# A nanobody against a YlxR family protein

The starting design was a nanobody that met its target, a YlxR family protein from Mycoplasmatota, with all three binding loops (CDR1 to CDR3) and part of its framework. The structures and binding effects described here were all computed, and none was measured.

Target sequence: MKNEINYTRKCIATNQIVPINQLVRFDFVRSTNTVTLDLQKDKKGRGAYFIPATKNWELICKSRALNRTFKANISKETYEELFKQLQEVLHEQEK

Starting nanobody: EVQLVESGGGVVQPGGSLRLSCVASRIIDTNNFMAWYRQTPGNQRDWLATILGIDIIAYADSVKGRFTVSRDNAKNTVYLQMNSLRPEDTALYYCRDVTNNYWGQGTLVTVSS

Predicted structure:
């Protein structure tokens, strides 16, 4: 039997609880205070999840939802870098 | 294994419109990156657009303003709406599940008078 199951998580933007296949994951490593985009959902840090939509990302930024979720000082520059990483993935298909 | 099937290609006059569809054999997760490409003979595939979730979209400059990507999760389908078509848009059009690296076989669009 596989250990891989389809489970649910809360979207930190909307507080909706939805299946994991509807969510994008960010990974937090406390020892380095680092947040990264985790597209494959295979990183080992603390997870935060959101339903991928523009309005949800705007809500996350305005409310500093990552700071609350991770109980950590996550800078405004980190939020900007995360969205830039997402945009880069969208455009990296170019070449 | 997911199979992707493009459809909606055909012959259209310059200035016309077409809507391409990409249907997956299994449900396309909304967190998967789905993209459209096109290819002319002897050239590399050109990226056109990528969609994540409902509305997180990027477009190549060459098609921005003329092409629109959307998806219908209930039908497990991603669309490419092509407007103001030009002869240089003539190509074989492919969809791709970027997250899992699956490609469709393509649908031919010919823009000719």
């Amino acid at each position: 039997m596989k250990n891989e199951i389809n489970y649910t998580r809360k979207c930190i933007a909307t507080n909706q609880i939805v299946p994991i296949n509807q969510l994008v994951r960010f990974d937090f490593v406390r020892s380095t205070n680092t947040v990264t985009l985790d597209l494959q959902k295979d990183k080992k840090g603390r997870g935060a999840y959101f339903i991928p939509a523009t309005k949800n990302w705007e809500l996350i930024c305005k409310s500093r939802a990552l700071n609350r979720t991770f109980k950590a000082n996550i800078s405004k520059e980190t939020y900007e870098e995360l969205f830039k990483q997402l945009q880069e993935v969208l455009h990296e298909q170019e070449k | 294994e997911v199979q992707l099937v493009e459809s909606g290609g055909g012959v259209v006059q310059p200035g016309g419109s077409l809507r391409l569809s990409c249907v997956a054999s299994r449900i396309i997760d909304t967190n998967n990156f789905m993209a459209w490409y096109r290819q002319t003979p002897g050239n590399q595939r050109d990226w056109l657009a990528t969609i994540l979730g409902i509305d997180i979209i990027a477009y190549a400059d060459s098609v921005k303003g003329r092409f629109t990507v959307s998806r219908d999760n209930a039908k497990n389908t991603v669309y490419l709406q092509m407007n103001s078509l030009r002869p240089e848009d003539t190509a074989l059009y492919y969809c791709r599940d970027v997250t899992n690296n699956y490609w469709g076989q393509g649908t031919l669009v010919t823009v000719s008078s």

Residues are numbered sequentially along each chain, without an antibody numbering scheme. In CDR1, Asp29 and Asn31 hydrogen-bonded to the target's Asn21 and Leu23. CDR2 lay across the target's Pro52, Ala53 and Thr54. The binder's Phe33, Thr50 and Ala58, with framework and CDR3 residues, covered the end of the target's last helix, from Val89 onward.

Each mutant was made from, and compared with, the best design so far, called the working design. Swaps always refer to the binder. They came in pairs, so a single swap's share of an outcome can only be inferred.

## The helix end and the Pro52 patch

The first mutant combined Thr30→Ser with Ala58→Ser. Thr30 had only brushed the target's Asn21, Gln22 and Pro52, while Ala58 rested against its Leu90 and His91. The pair was predicted to diminish binding sharply and was dropped. Ser58 added a hydrogen bond to His91, but the nanobody shifted and its Asn31 lost the bond to target Leu23. A hydroxyl may be a poor fit beside the nonpolar Leu90.

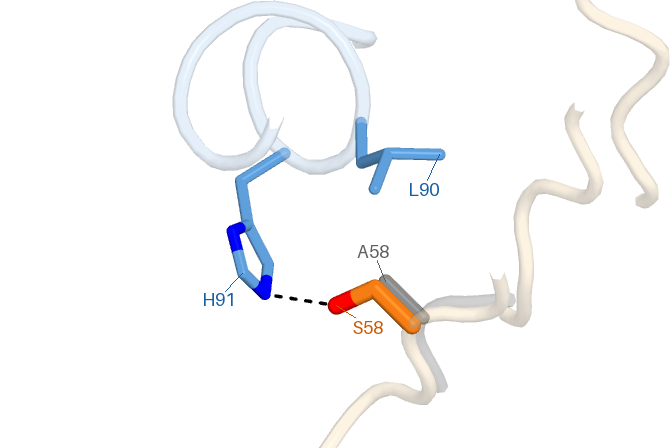
Ala58→Ser beside target Leu90 and His91, with the old side chain gray, the new one orange and target residues blue. Dashes in these pictures mark polar contacts in a single prediction; the text follows the consensus of the predictions, so the two can differ.

Next came Asp29→Ser and Thr50→Lys. Asp29 had bonded to the target's Asn21, and Thr50 had both touched Leu90 and bonded to its backbone. Predicted binding stayed about the same, and the working design stood. In a shifted pose, Ser29 bonded through its backbone to target Lys41, and Lys50 reached the backbone of Val89 and Glu92. Those gains perhaps offset bonds lost by the binder's Asn31 and Asp55.

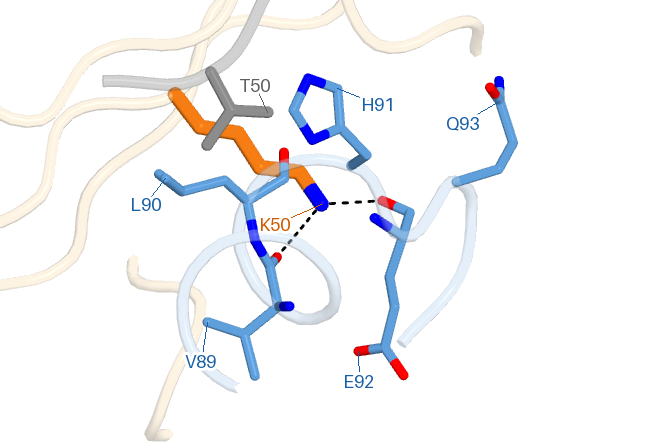
Thr50→Lys with target residues Val89 to Gln93.

Phe33→Trp and Ile56→Met altered two hydrophobic contacts, Phe33 with the target's Leu39, Val89 and Leu90, and Ile56 with its Pro52 and Ala53. This mutant was predicted to leave binding essentially unchanged and was not kept. Trp33 gave up Leu90 but bonded to the Val89 backbone, while Met56 extended to target Phe50 and Leu90. The pose moved, and the binder's Asn31 and Val98 lost contacts. Both sites seemed to tolerate other large, mostly nonpolar side chains.

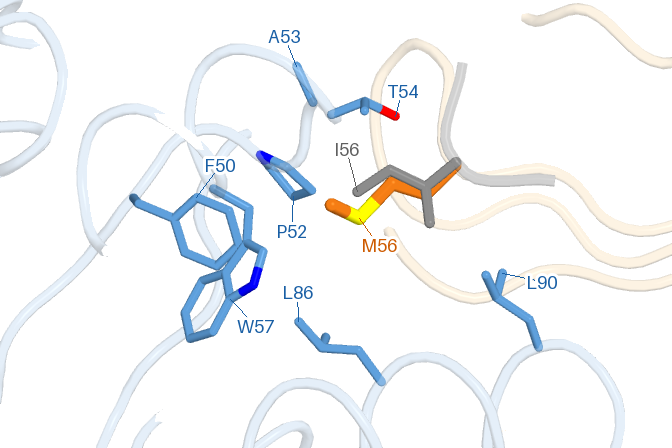
Ile56→Met among target Phe50, Pro52, Ala53 and Leu90.

Asp55→Leu was paired with Thr99→Tyr. Asp55 had hydrogen-bonded to both the backbone and side chain of target Thr54, whereas Thr99 only grazed Gln40. Predicted binding fell steeply, so neither swap was retained. Leu55 leaned on target Ala53 and Tyr99 on Leu39, and several CDR1 contacts disappeared as the pose shifted. Leucine cannot accept hydrogen bonds through its side chain, so losing the grip on Thr54 was a likely cost.

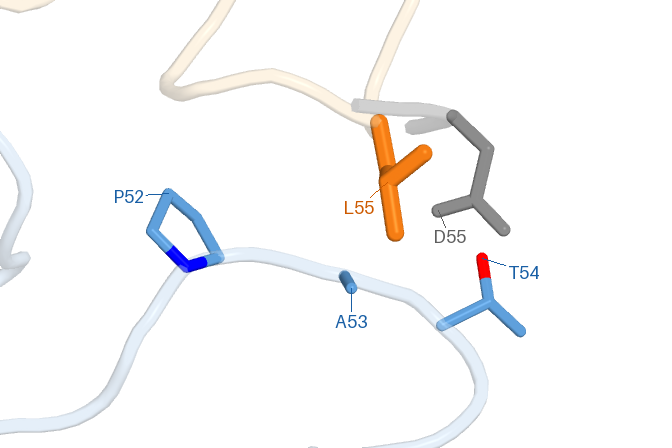
Asp55→Leu next to target Pro52, Ala53 and Thr54.

## CDR1 and the surface around target Asn21

Thr30→Ile and Asn32→Tyr replaced residues that had done little: Thr30 skimmed the target's Asn21, Gln22 and Pro52, and Asn32 had no stable partner. Together they were predicted to boost binding, and this mutant became the working design. With the nanobody repositioned, Tyr32 lay against target residues Asn21 to Val24, Leu39 and Pro52, and bonded to the Leu39 backbone. The backbones of both new residues also bonded to Asn21. Tyrosine plausibly suited this site because its ring could cover nonpolar surface while its hydroxyl found a polar partner.

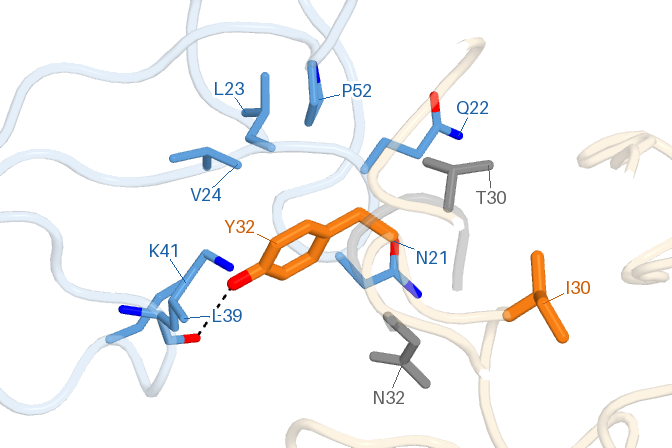
Asn32→Tyr and Thr30→Ile against target Asn21 to Val24, Leu39 and Pro52.

The following mutant carried Ile30→Thr and Leu52→Ala. Ile30 had made a backbone bond to target Asn21, and Leu52 had rested on target Pro52. The swaps were predicted to diminish binding greatly and were discarded. Thr30 hardly reached Asn21, and Ala52 touched target Leu90 in place of Pro52. Although Tyr32 remained, it lost its Val24 contact and its bonds to Asn21 and Leu39, suggesting that it relied on neighboring side chains to hold it in place.

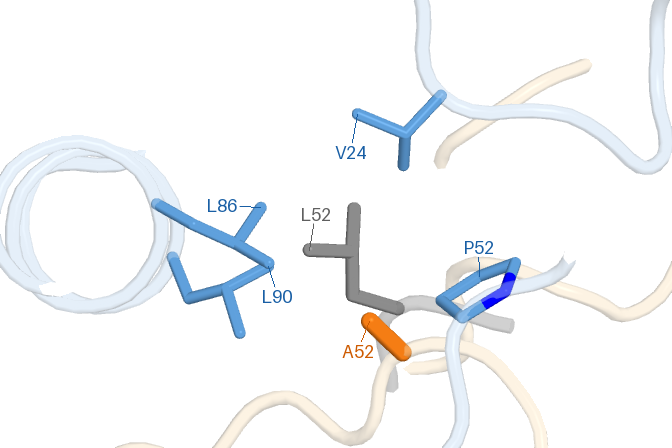
Leu52→Ala amid target Val24, Pro52, Leu86 and Leu90.

Asn31→Thr and Tyr102→Asp changed residues that by then only grazed the target, at Asn21 and Lys2 respectively. Predicted binding declined, and the working design was unchanged. Asp102 found no partner. Thr31 bonded to the target's Asn21 backbone and touched Asn21 to Leu23 and Pro52, but Ile30 and Tyr32 lost their own bonds to Asn21. Thr31 may have competed with its neighbors for that surface.

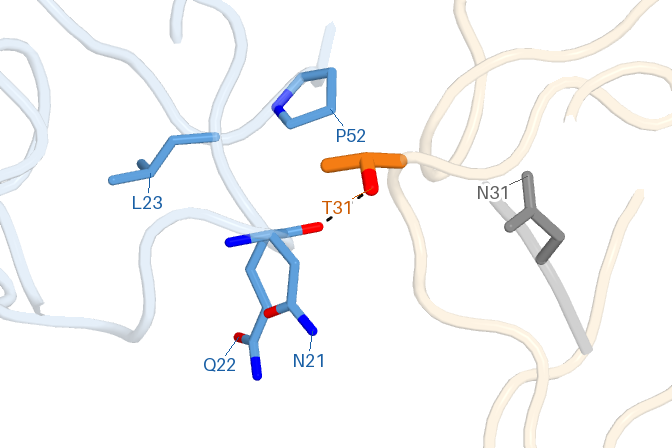
Asn31→Thr by target Asn21, Gln22, Leu23 and Pro52, with the old binder laid onto the new pose.

## CDR2 and the flanking loops

Phe33→Ser accompanied Thr50→Phe. Phe33 now sat against the target's Val89 and Gln93, and Thr50 still touched Leu90 and bonded to its backbone. A large loss of binding was predicted, and the pair was set aside. No reliable complex emerged, so the reasons rest on chemistry alone. Serine would leave much of Val89 uncovered, and phenylalanine could not offer the backbone a hydrogen bond as threonine and lysine had.

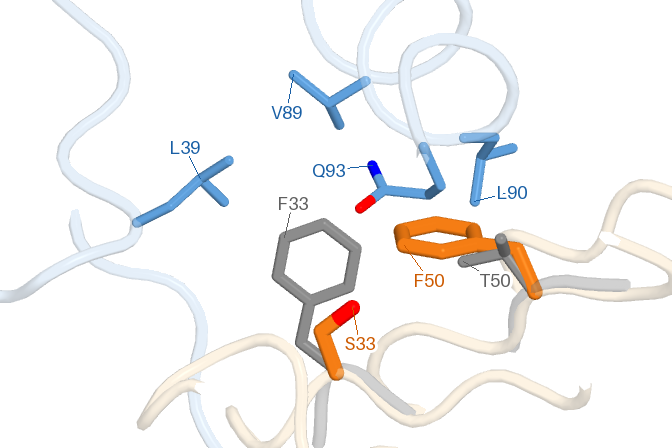
Thr50→Phe and Phe33→Ser near target Leu39, Val89, Leu90 and Gln93, laid onto the earlier design's pose.

Ile54→Leu and Ile56→Asp both lay in CDR2. Ile54 had touched the target's Ile51 and Ala53 and bonded backbone to backbone with Pro52, while Ile56 contacted Pro52, Ala53 and Leu90. This mutant, too, was predicted to diminish binding severely and was rejected. Its placement was uncertain, but a charge against that nonpolar patch seems a likelier cause than exchanging isoleucine for leucine.

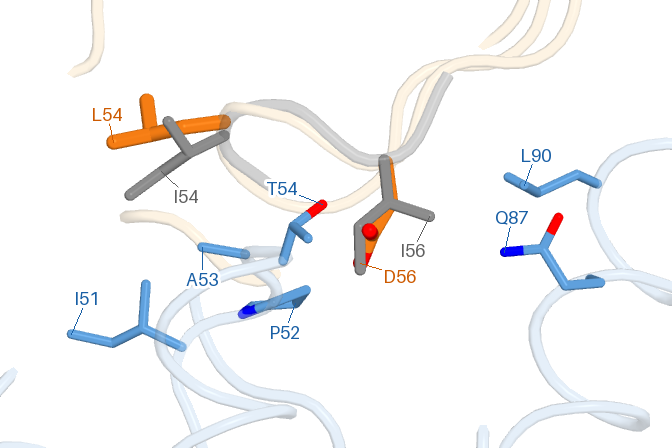
Ile56→Asp and Ile54→Leu by target Ile51 to Thr54 and Leu90, laid onto the earlier design's pose.

Another mutant joined Gly53→Leu to Asp55→Asn. Gly53 had lightly touched target Pro52, and Asp55 had rested on Ala53 while bonding to Thr54. Predicted binding dropped heavily, leaving the working design in place. No dependable pose was found. Leucine may have crowded the loop or denied it a bend that glycine allows, and asparagine is a weaker hydrogen-bond acceptor than aspartate.

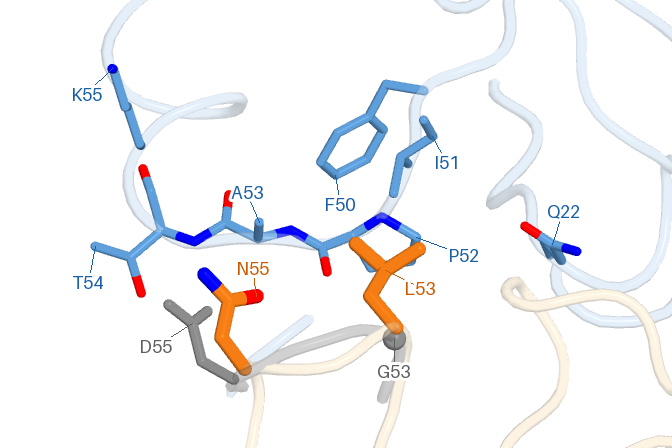
Asp55→Asn and Gly53→Leu near target Gln22 and Phe50 to Lys55, laid onto the earlier design's pose.

Asp55→Phe replaced the same partner of target Thr54, this time with Val98→His, at a position that only brushed the target's Gln40 and Gln93. The pair was predicted to diminish binding drastically and was not carried forward. The complex could not be modelled with confidence. Every replacement of Asp55 had accompanied a large predicted loss, consistent with Thr54 favoring a compact, charged acceptor.

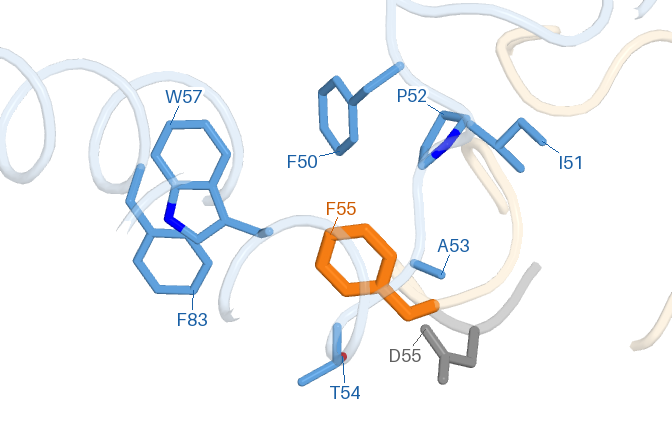
Asp55→Phe near target Phe50 to Thr54 and Trp57, laid onto the earlier design's pose.

## CDR1 and the contacts beyond it

Ile30→Tyr was tried with Val98→Thr. Ile30 had supplied its backbone bond to target Asn21, and Val98 its faint contacts with Gln40 and Gln93. The prediction was for diminished binding, so the working design remained. Thr98 gained a hydrogen bond to Gln93, but Tyr30 only skimmed the target, and Tyr32 no longer packed against Asn21, Gln22 or Leu39. The extra ring probably unsettled its neighbor.

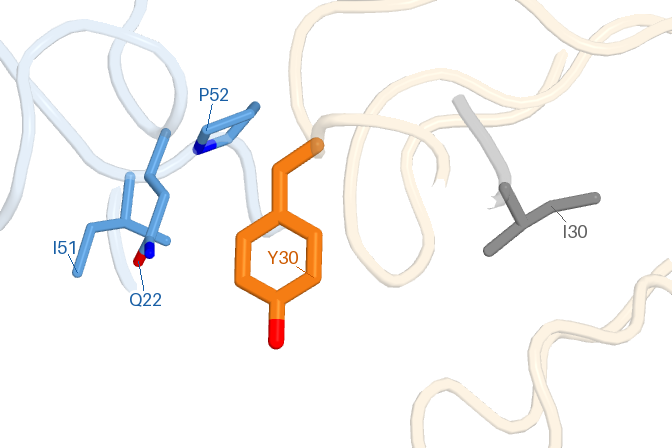
Ile30→Tyr near target Gln22, Ile51 and Pro52, with the old binder laid onto the new pose.

In the next mutant, Ile28→Thr changed a residue with no lasting target contact, and Phe33→Tyr changed the ring lying on the target's Val89 and Gln93. These swaps were predicted to boost binding and entered the working design. Tyr33 still covered Val89 and now bonded to its backbone, and the binder's Leu52 also reached Val89. Thr28 just touched target Asn21, while Ile30 lost its bond there. The added hydroxyl may have helped, although the similar bond from Trp33 had come with no net gain.

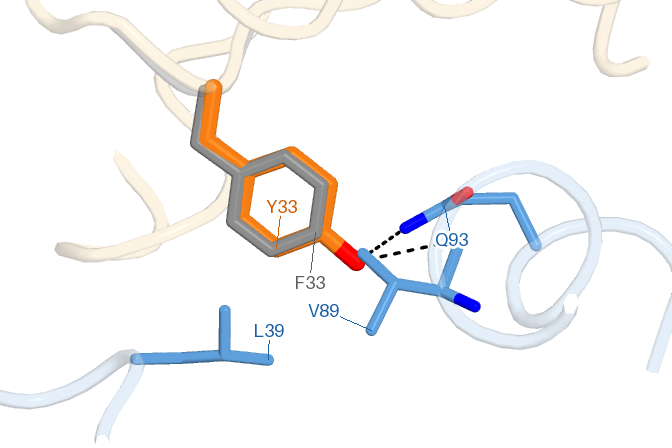
Phe33→Tyr with target Leu39, Val89 and Gln93.

Ile30→His came with Ile56→Thr. Ile30 now only grazed target Asn21, and Ile56 still lay against Pro52, Ala53 and Leu90. Binding was predicted to be far weaker, and both isoleucines were retained. No trustworthy pose was available to explain the loss. As with aspartate, a smaller, more polar residue at position 56 may have suited the nonpolar patch poorly.

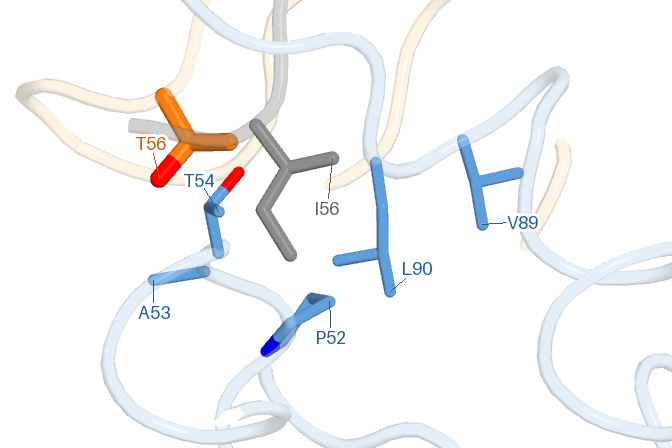
Ile56→Thr near target Pro52, Ala53, Thr54, Val89 and Leu90.

Asp29→Ser and Ile56→Met, each seen earlier with another partner, were then combined. Asp29 had touched the target's Pro19 and made a backbone bond to Asn21, and Ile56 had spanned Pro52, Ala53 and Leu90. The combination was predicted to boost binding and became the working design. Ser29 kept the same contacts, while Met56 retained only Ala53. The binder's Tyr37 and Arg96 gained bonds to target Gln93, but its Thr50 lost the bond to Leu90. These contacts do not clearly explain the gain.

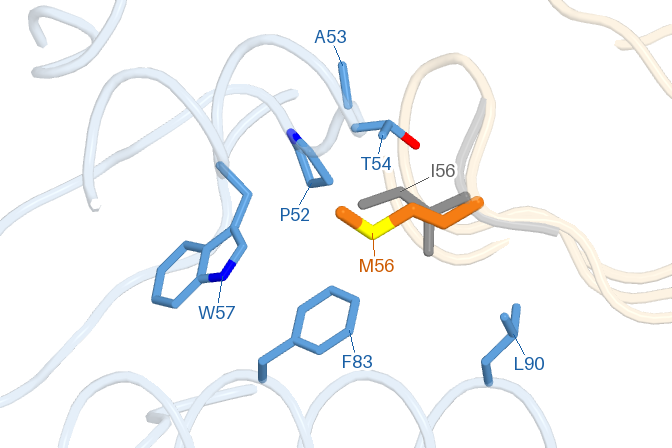
Ile56→Met near target Pro52, Ala53, Trp57, Phe83 and Leu90.

Ile27→Leu and Gly53→Lys changed residues in slight contact with the target's Asn6 and Pro52, respectively. They were predicted to diminish binding strongly and were not adopted. The nanobody had no well-defined pose. Like leucine before it, lysine at position 53 may have needed room that the loop could not provide.

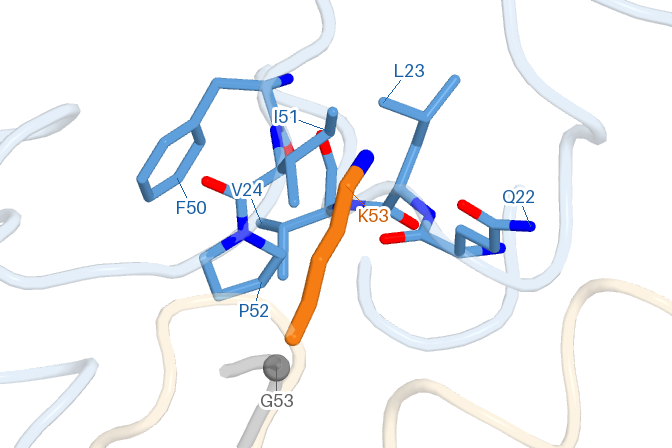
Gly53→Lys near target Gln22 to Val24 and Phe50 to Pro52, laid onto the earlier design's pose.

## What the target favors

The best design overall carried Ile28→Thr, Asp29→Ser, Thr30→Ile, Asn32→Tyr, Phe33→Tyr and Ile56→Met. It was predicted to bind far better than the start, and its interface was modelled with confidence.

Final nanobody: EVQLVESGGGVVQPGGSLRLSCVASRITSINYYMAWYRQTPGNQRDWLATILGIDMIAYADSVKGRFTVSRDNAKNTVYLQMNSLRPEDTALYYCRDVTNNYWGQGTLVTVSS

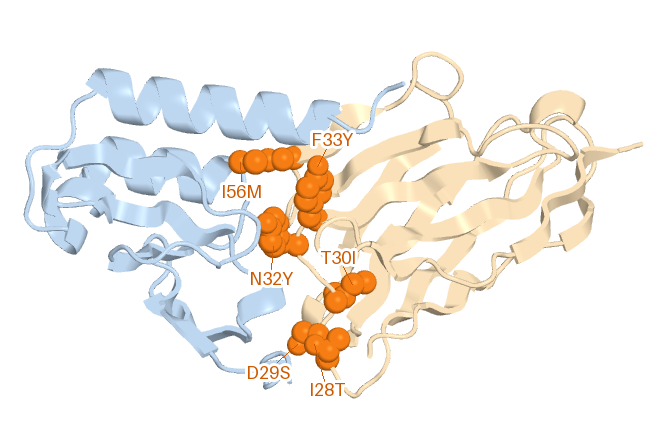
The final complex, with the target pale blue, the binder pale orange and side chains that differ from the start as orange spheres.

Around the target's Asn21 to Val24 and Leu39, the predictions favored tyrosine at binder position 32, with isoleucine at 30 and hydrogen bonds to Asn21 from Thr28 and the CDR1 backbone. At the helix end, they favored an aromatic residue at 33 that both covered Val89 and bonded to its backbone. The binder's Thr50, Leu52 and Ala58 covered target Leu90, and its Tyr33, Tyr37 and Arg96 bonded to Gln93. Along the target's Ile51 to Thr54, they favored glycine at 53, isoleucine at 54, aspartate at 55 and methionine or isoleucine at 56.

With the caution that every swap had a partner, the predictions argued against bulk at 53, replacing Asp55, small polar residues at 33 or 56, shortening Leu52, and new contacts that displaced Tyr32.